# Nanobody mutations against an archaeal RelE/StbE toxin

A tryptophan on a strand was the most distinctive residue of this site, which also took in an acidic stretch of helix and nearby loops. The target was an archaeal mRNA interferase toxin of the RelE/StbE family, from a type II toxin-antitoxin system. All structures and outcomes here came from computational prediction, not laboratory measurement.

Target sequence: MTWTVKRTDTFLESLRSIRKNKEALTELDKKLKRLREDPLHLGGWLSGELHGKKSTRISSKYRLIFTPDETEKVVYLNWIDHRKTAYD

Starting nanobody: QLQLVESGGGLVQAGGSLRLSCTASGRAVFYGWFRQGPGKEREFVALISGDGGSTYYADSVKGRFTISRDNAKNTLYLQMNSLKSEDTAVYYCAASRRFSSDPEEYDYWGKGTRVTVSS

Structure prediction before any mutation:
């Protein structure tokens, strides 16, 4: 079963923050492959203001925020986020 | 370096409306509005993702204020309706790589535009 991965403009802009980070780009590529196959079991659901979105780690400093749409079998890549260790 | 220039502030009666604008010299992942009232610390008002797909509002303005963007003009807007005297503040446009209401997470700031709401 294959899901369609769609990119948002916000995601593309956020990708610039890791354009020189080979480890994060490699991990992102791995996660994109897994998103095509089973996004519902990748990472975890977010709460609060980000309810309905999921995240998965792509390095110690970065995570990918994404939204699976089960009805359309589409995964929206929302943005790459800096992980905070203590707040927000 | 990203430059942000606010405009549209002024004097308005309580219950009235005002629209603020912020022109950016480049693109950011998130844009936000903050405000600083007399004798108060800077507080979060609203944020929007660069493509307009995600928004978040402070509870004190939810339902009254609307954040939006015109991507072609690279301009951020804040529509303020049902204004109250407590909305009197200098309003700042800001940009961040993070989804956050914390002003310390915003890397770029405008110089602000003053909004005064009279009774």
């Amino acid at each position: 079963m294959t899901w369609t991965v769609k990119r948002t403009d916000t995601f593309l802009e956020s990708l610039r923050s890791i354009r020189k980070n080979k480890e994060a780009l490699t991990e992102l590529d791995k996660k994109l492959k897994r998103l095509r196959e089973d996004p519902l079991h990748l990472g975890g659901w977010l709460s609060g203001e980000l309810h309905g979105k999921k995240s998965t780690r792509i390095s110690s400093k970065y995570r990918l925020i994404f939204t699976p749409d089960e009805t359309e079998k589409v995964v929206y890549l929302n943005w790459i986020d800096h992980r905070k260790t203590a707040y927000d | 370096q990203l430059q942000l220039v606010e405009s549209g502030g002024g004097l308005v009666q309580a219950g009235g409306s005002l629209r603020l604008s912020c022109t950016a010299s480049g693109r950011a992942v998130f844009y936000g509005w903050f405000r600083q009232g007399p004798g108060k610390e800077r507080e979060f008002v609203a944020l929007i993702s660069g493509d307009g797909g995600s928004t978040y509002y402070a509870d004190s303005v939810k339902g009254r204020f609307t954040i939006s963007r015109d991507n072609a003009k690279n301009t951020l807007y804040l529509q303020m309706n049902s204004l109250k005297s407590e909305d009197t503040a200098v309003y700042y446009c800001a940009a961040s790589r993070r989804f956050s209401s914390d002003p310390e997470e915003y890397d770029y700031w405008g110089k602000g535009t003053r909004v005064t709401v009279s009774s």

At the start, binder Phe30, Ser54 and Phe99 surrounded target Trp79. Binder Arg27, Val29 and residues 49 to 51 met the helix, while binder Asp102 and Glu105 formed salt bridges with target Lys84. Each variant was built from and compared with the baseline, the best design up to that point.

Variant 1. A28S+F99Y was predicted to bind worse. Binder Ala28 had only grazed target Glu13, whereas Phe99 had rested on target Glu49, Leu50 and Trp79. Both mutations added a hydroxyl, but the variant could not be placed reliably, leaving the cause unclear.

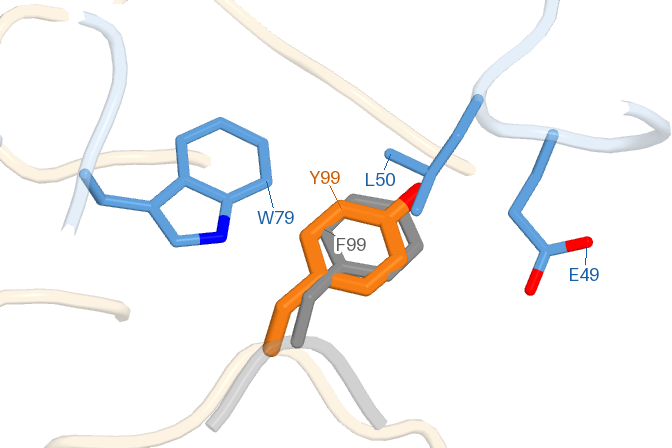
F99Y beside target Glu49, Leu50 and Trp79, with the old side chain gray, the new one orange and target residues blue. In every panel, a dashed line is a polar contact in that particular model; a bond that most other predictions lack is treated as absent in the text.

Variant 2. G50L+S54L+F99Y was expected to enhance affinity greatly and became the baseline. Binder Leu50 kept the backbone hydrogen bond to target Thr10 and added packing against Asp9, Thr10 and Glu13. Binder Leu54 reached target Leu50 as well as Trp79, and Tyr99 added a hydrogen bond to target Glu49. The extra buried nonpolar surface probably outweighed the hydrogen bonds that binder Asp51 and Arg98 lost to the target's backbone, though no single mutation could be credited.

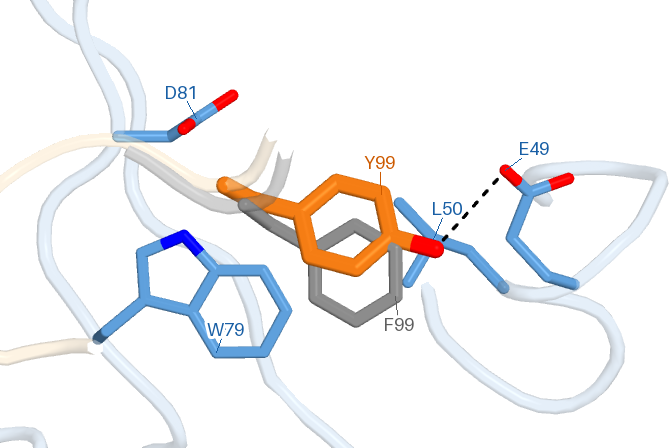
F99Y with target Glu49, Leu50, Trp79 and Asp81.

Variant 3. V29L+S49Q+R98Y was expected to hurt badly. Binder Val29 had lain against target Glu13 and Ser14, Ser49 against target Thr10, and Arg98 against target His82. No dependable binding mode emerged; the longer side chains at 29 and 49 may have crowded the helix.

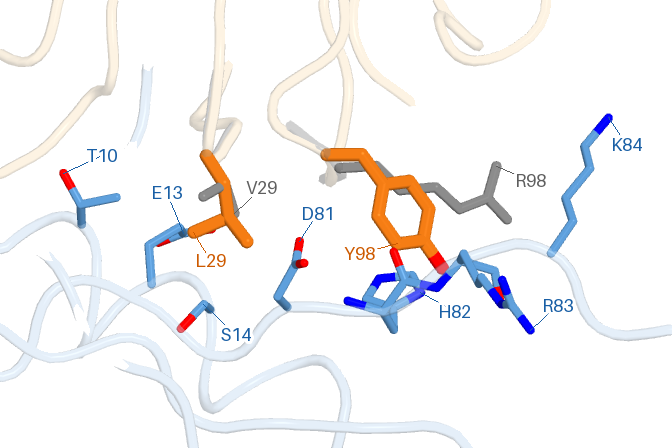
R98Y and V29L, overlaid on the baseline pose, with target Glu13, Ser14 and His82.

Variant 4. With V29I+F30L+R97K, the nanobody was predicted to bind far worse, and its placement became uncertain. Binder Phe30 had touched target Trp79, and Arg97 had hydrogen-bonded to target Ser17. Although conservative on paper, these mutations removed an aromatic ring and a guanidinium group and enlarged residue 29, any of which could have mattered.

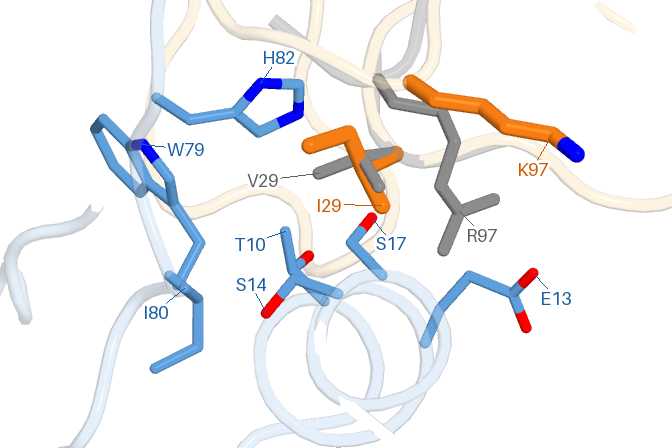
V29I and R97K, overlaid on the baseline pose, with target Glu13, Ser14 and Ser17.

Variant 5. V29K+S49N+Y99F was expected to reduce affinity sharply. It replaced a compact helix contact with a long, charged chain, enlarged the residue beside target Thr10, and removed the hydroxyl bonded to target Glu49. Without a trustworthy structure, their effects remained unresolved.

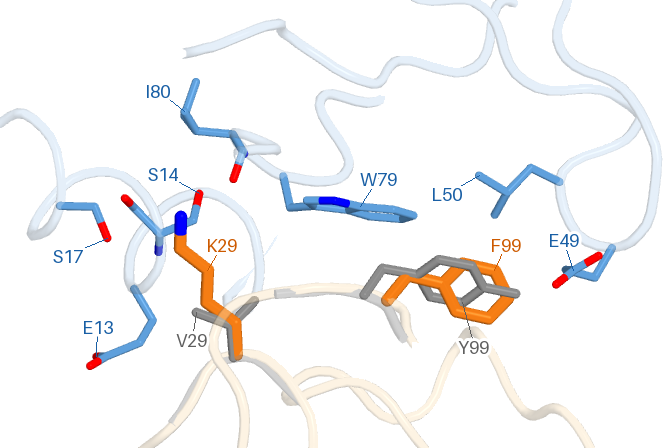
Y99F and V29K, overlaid on the baseline pose, with target Glu13, Ser14, Glu49 and Trp79.

Variant 6. F30M+R97L was predicted to bind much worse, with no well-defined complex. Methionine lacked the flat ring that had met target Trp79, and a leucine side chain could not hydrogen-bond to target Ser17. Either loss might have been responsible.

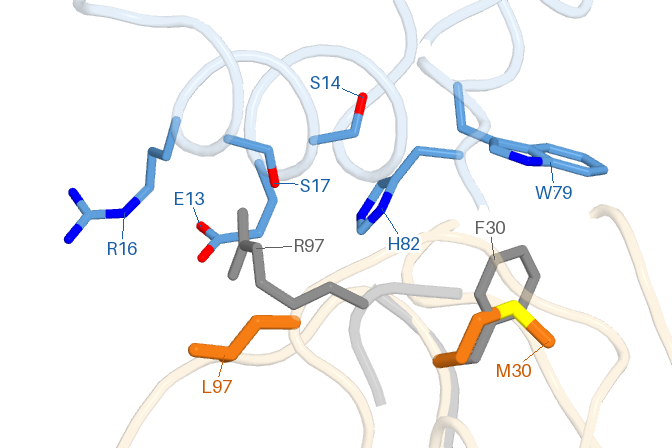
R97L and F30M, overlaid on the baseline pose, with target Glu13, Ser17 and Trp79.

Variant 7. L54T+R97S+R98G was expected to hurt. Binder Thr54 still met target Trp79 but no longer reached target Leu50. Binder Ser97 and Gly98 gave up the contacts with target Ser17 and His82, merely brushing Ile80 and Asp81, and binder Tyr99 lost its hydrogen bond. The shorter side chains apparently left the interface underfilled.

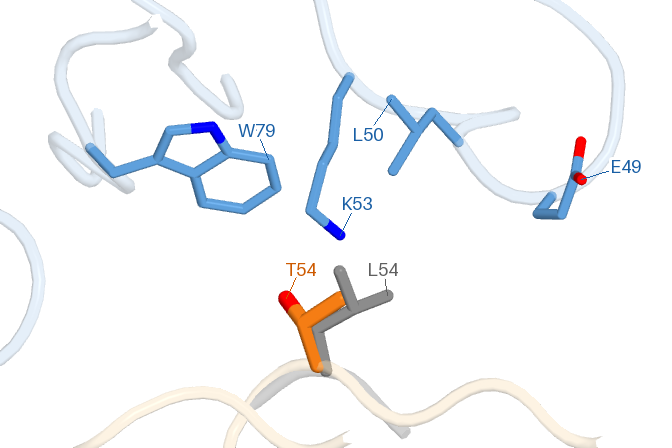
L54T with target Glu49, Leu50, Lys53 and Trp79.

Variant 8. For F30Y+R97Q+Y99K, a large reduction in affinity was expected, and the orientation was unresolved. Binder Tyr99 had covered target Leu50 and Trp79. Lysine might have paired with target Glu49, but probably made a poor cover for that nonpolar patch. The other mutations could also have contributed.

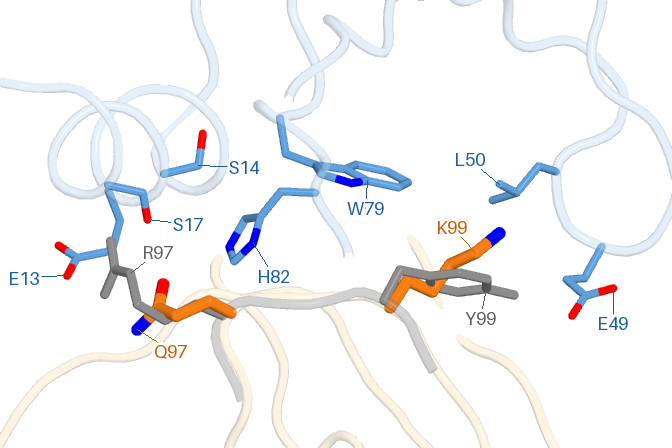
Y99K and R97Q, overlaid on the baseline pose, with target Ser17, Glu49, Leu50 and Trp79.

Variant 9. D51N+R97K+R98S was predicted to bind far worse. Binder Asp51 had hydrogen-bonded to target Thr10, while the two arginines had met target Ser17 and His82. Asparagine and lysine resembled the residues they replaced but offered different hydrogen-bonding patterns, a possible explanation that the uncertain structure could not confirm.

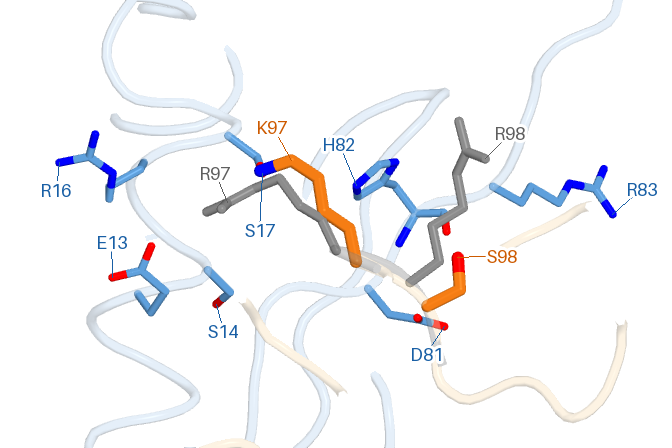
R97K and R98S, overlaid on the baseline pose, with target Glu13, Ser17 and His82.

Variant 10. R27N+D51Q was expected to hurt severely, and no convincing placement was found. Binder position 27 lost its positive charge beside target Glu13, and position 51 became longer and neutral. A short carboxylate may have been better suited to bonding with target Thr10, near the start of the helix.

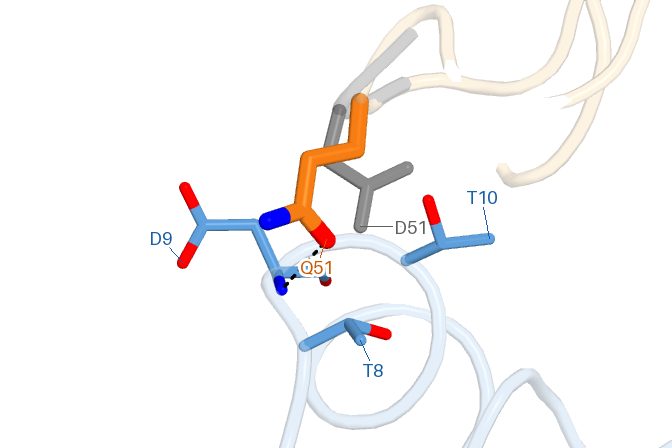
D51Q with target Thr8, Asp9 and Thr10.

Variant 11. L50G+R97N+R98N was expected to reduce affinity greatly. Glycine removed binder Leu50's side chain from the helix, and the asparagines were probably too short to reproduce the arginines' contacts with target Ser17 and His82. The new contacts could not be established.

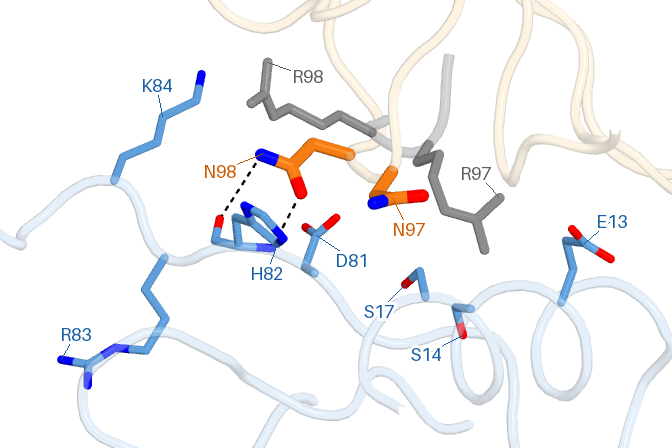
R98N and R97N with target Glu13, Ser17, His82 and Lys84.

Variant 12. With V29T+R98L, far worse binding was predicted, and the nanobody sat differently. Binder Thr29 had no consistent partner, while Leu98 lay against target Gly44 instead of His82. Threonine matched valine's shape, so nonpolar character may have mattered at 29, but losing Arg98 was an equally plausible cause.

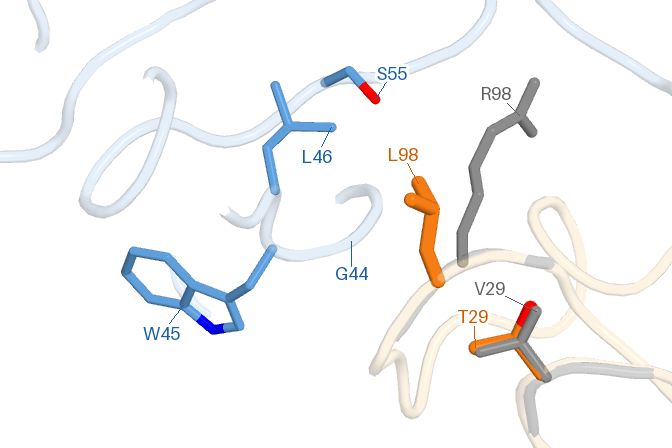
R98L and V29T, with the old binder overlaid on the new pose, near target Gly44, Trp45, Leu46 and Ser55.

Variant 13. A28S+Y56R was expected to help and was carried forward as the baseline. Binder Ser28 still only grazed target Glu13, and Arg56 lay against target Glu49 as tyrosine had, while binder Tyr99 lost its contacts with that glutamate. A positive charge near an acidic side chain may have been favorable, but no salt bridge appeared there, and the contacts alone did not explain the gain.

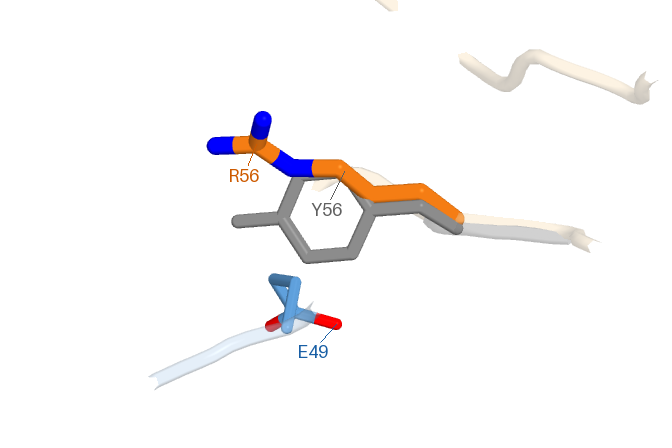
Y56R with target Glu49.

Variant 14. S49G+L54F was predicted to bind worse. Binder Phe54 spread across target Thr10, Lys53, Asn78 and Trp79 but left target Leu50, and Gly49 scarcely reached target Thr10. Binder Phe30 and Asp51 gained helix contacts, yet Arg97 lost the salt bridge and hydrogen bonds it had been making with target Glu13 and Ser17. The added packing seemingly could not repay those losses.

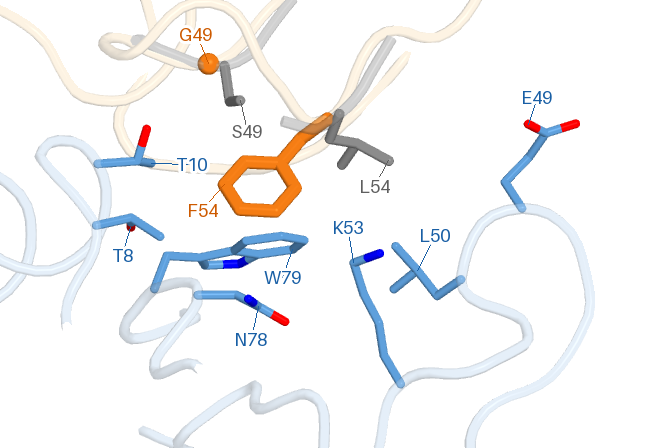
L54F and S49G with target Thr10, Leu50, Lys53, Asn78 and Trp79.

Variant 15. V29R+L50Q+R56H was expected to hurt greatly, and the complex was poorly defined. Two nonpolar binder residues against the helix became charged or polar, and the arginine beside target Glu49 became a mostly neutral histidine. Despite its acidic residues, the helix may have favored nonpolar packing at these positions.

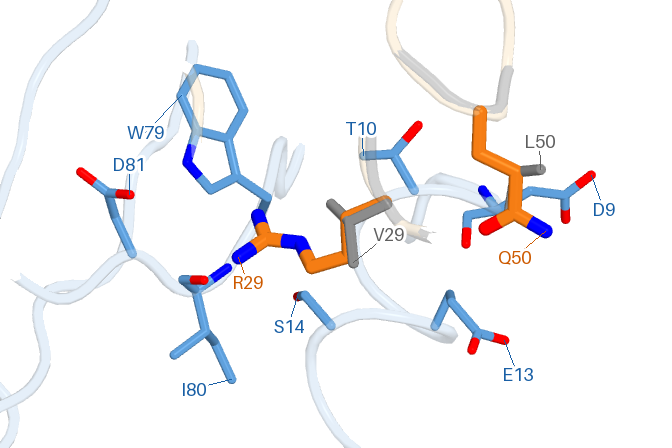
V29R and L50Q, overlaid on the baseline pose, with target Asp9, Thr10, Glu13 and Ser14.

Variant 16. S49N+L50G+R97N was expected to reduce affinity steeply. Binder Asn49 gained a hydrogen bond to target Thr10, but Gly50 hardly met the helix. Binder Asn97 rested on target His82, abandoning the bonds to Glu13 and Ser17. The new hydrogen bond was apparently poor compensation.

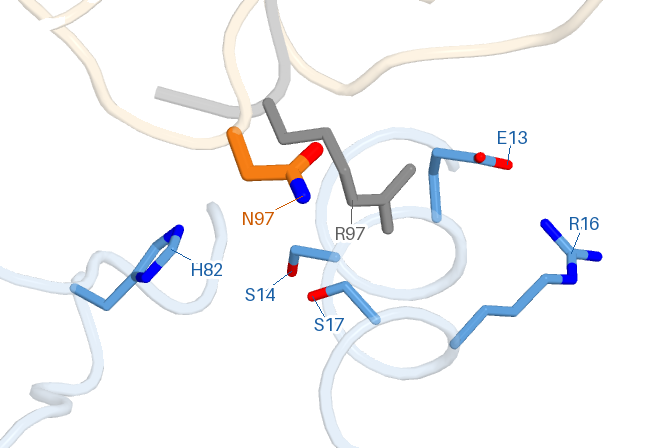
R97N with target Glu13, Ser14, Arg16, Ser17 and His82.

The best design overall was variant 13, which carried A28S+G50L+S54L+Y56R+F99Y. Its interface was confidently modelled, and it was predicted to bind far better than the starting nanobody.

Final sequence: QLQLVESGGGLVQAGGSLRLSCTASGRSVFYGWFRQGPGKEREFVALISLDGGLTRYADSVKGRFTISRDNAKNTLYLQMNSLKSEDTAVYYCAASRRYSSDPEEYDYWGKGTRVTVSS

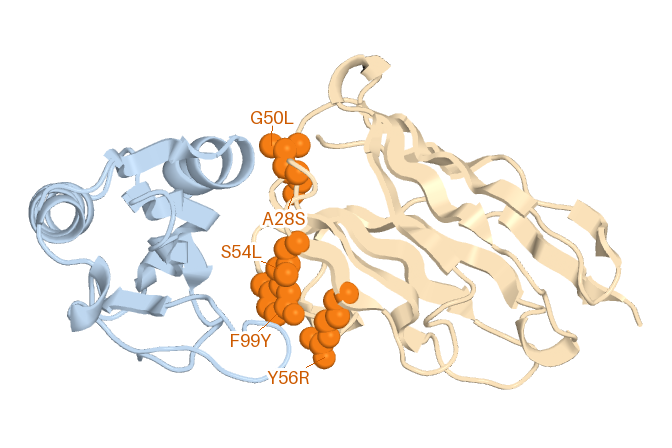
The whole final complex, with the target pale blue, the binder pale orange and side chains that differ from the start as orange spheres.

Around target Trp79 and Leu50, the predictions favored an aromatic and aliphatic cover made of binder Phe30, Leu54 and Tyr99. Along the target helix, they favored nonpolar binder Val29 and Leu50, a small Ser49, Asp51 for hydrogen bonds to target Thr8 and Thr10, and Arg97 for bonds to target Glu13 and Ser17, despite the like charge of nearby target Arg16. Binder Arg56 beside target Glu49 and Arg98 against target His82 completed the interface.

Because mutations always came in groups, these preferences remained inferences. The predictions argued against shortening binder Arg97 or Arg98, putting polar side chains at 29 or 50, replacing Phe30 or Asp51, and adding bulk around the tryptophan at the expense of bonds to the helix.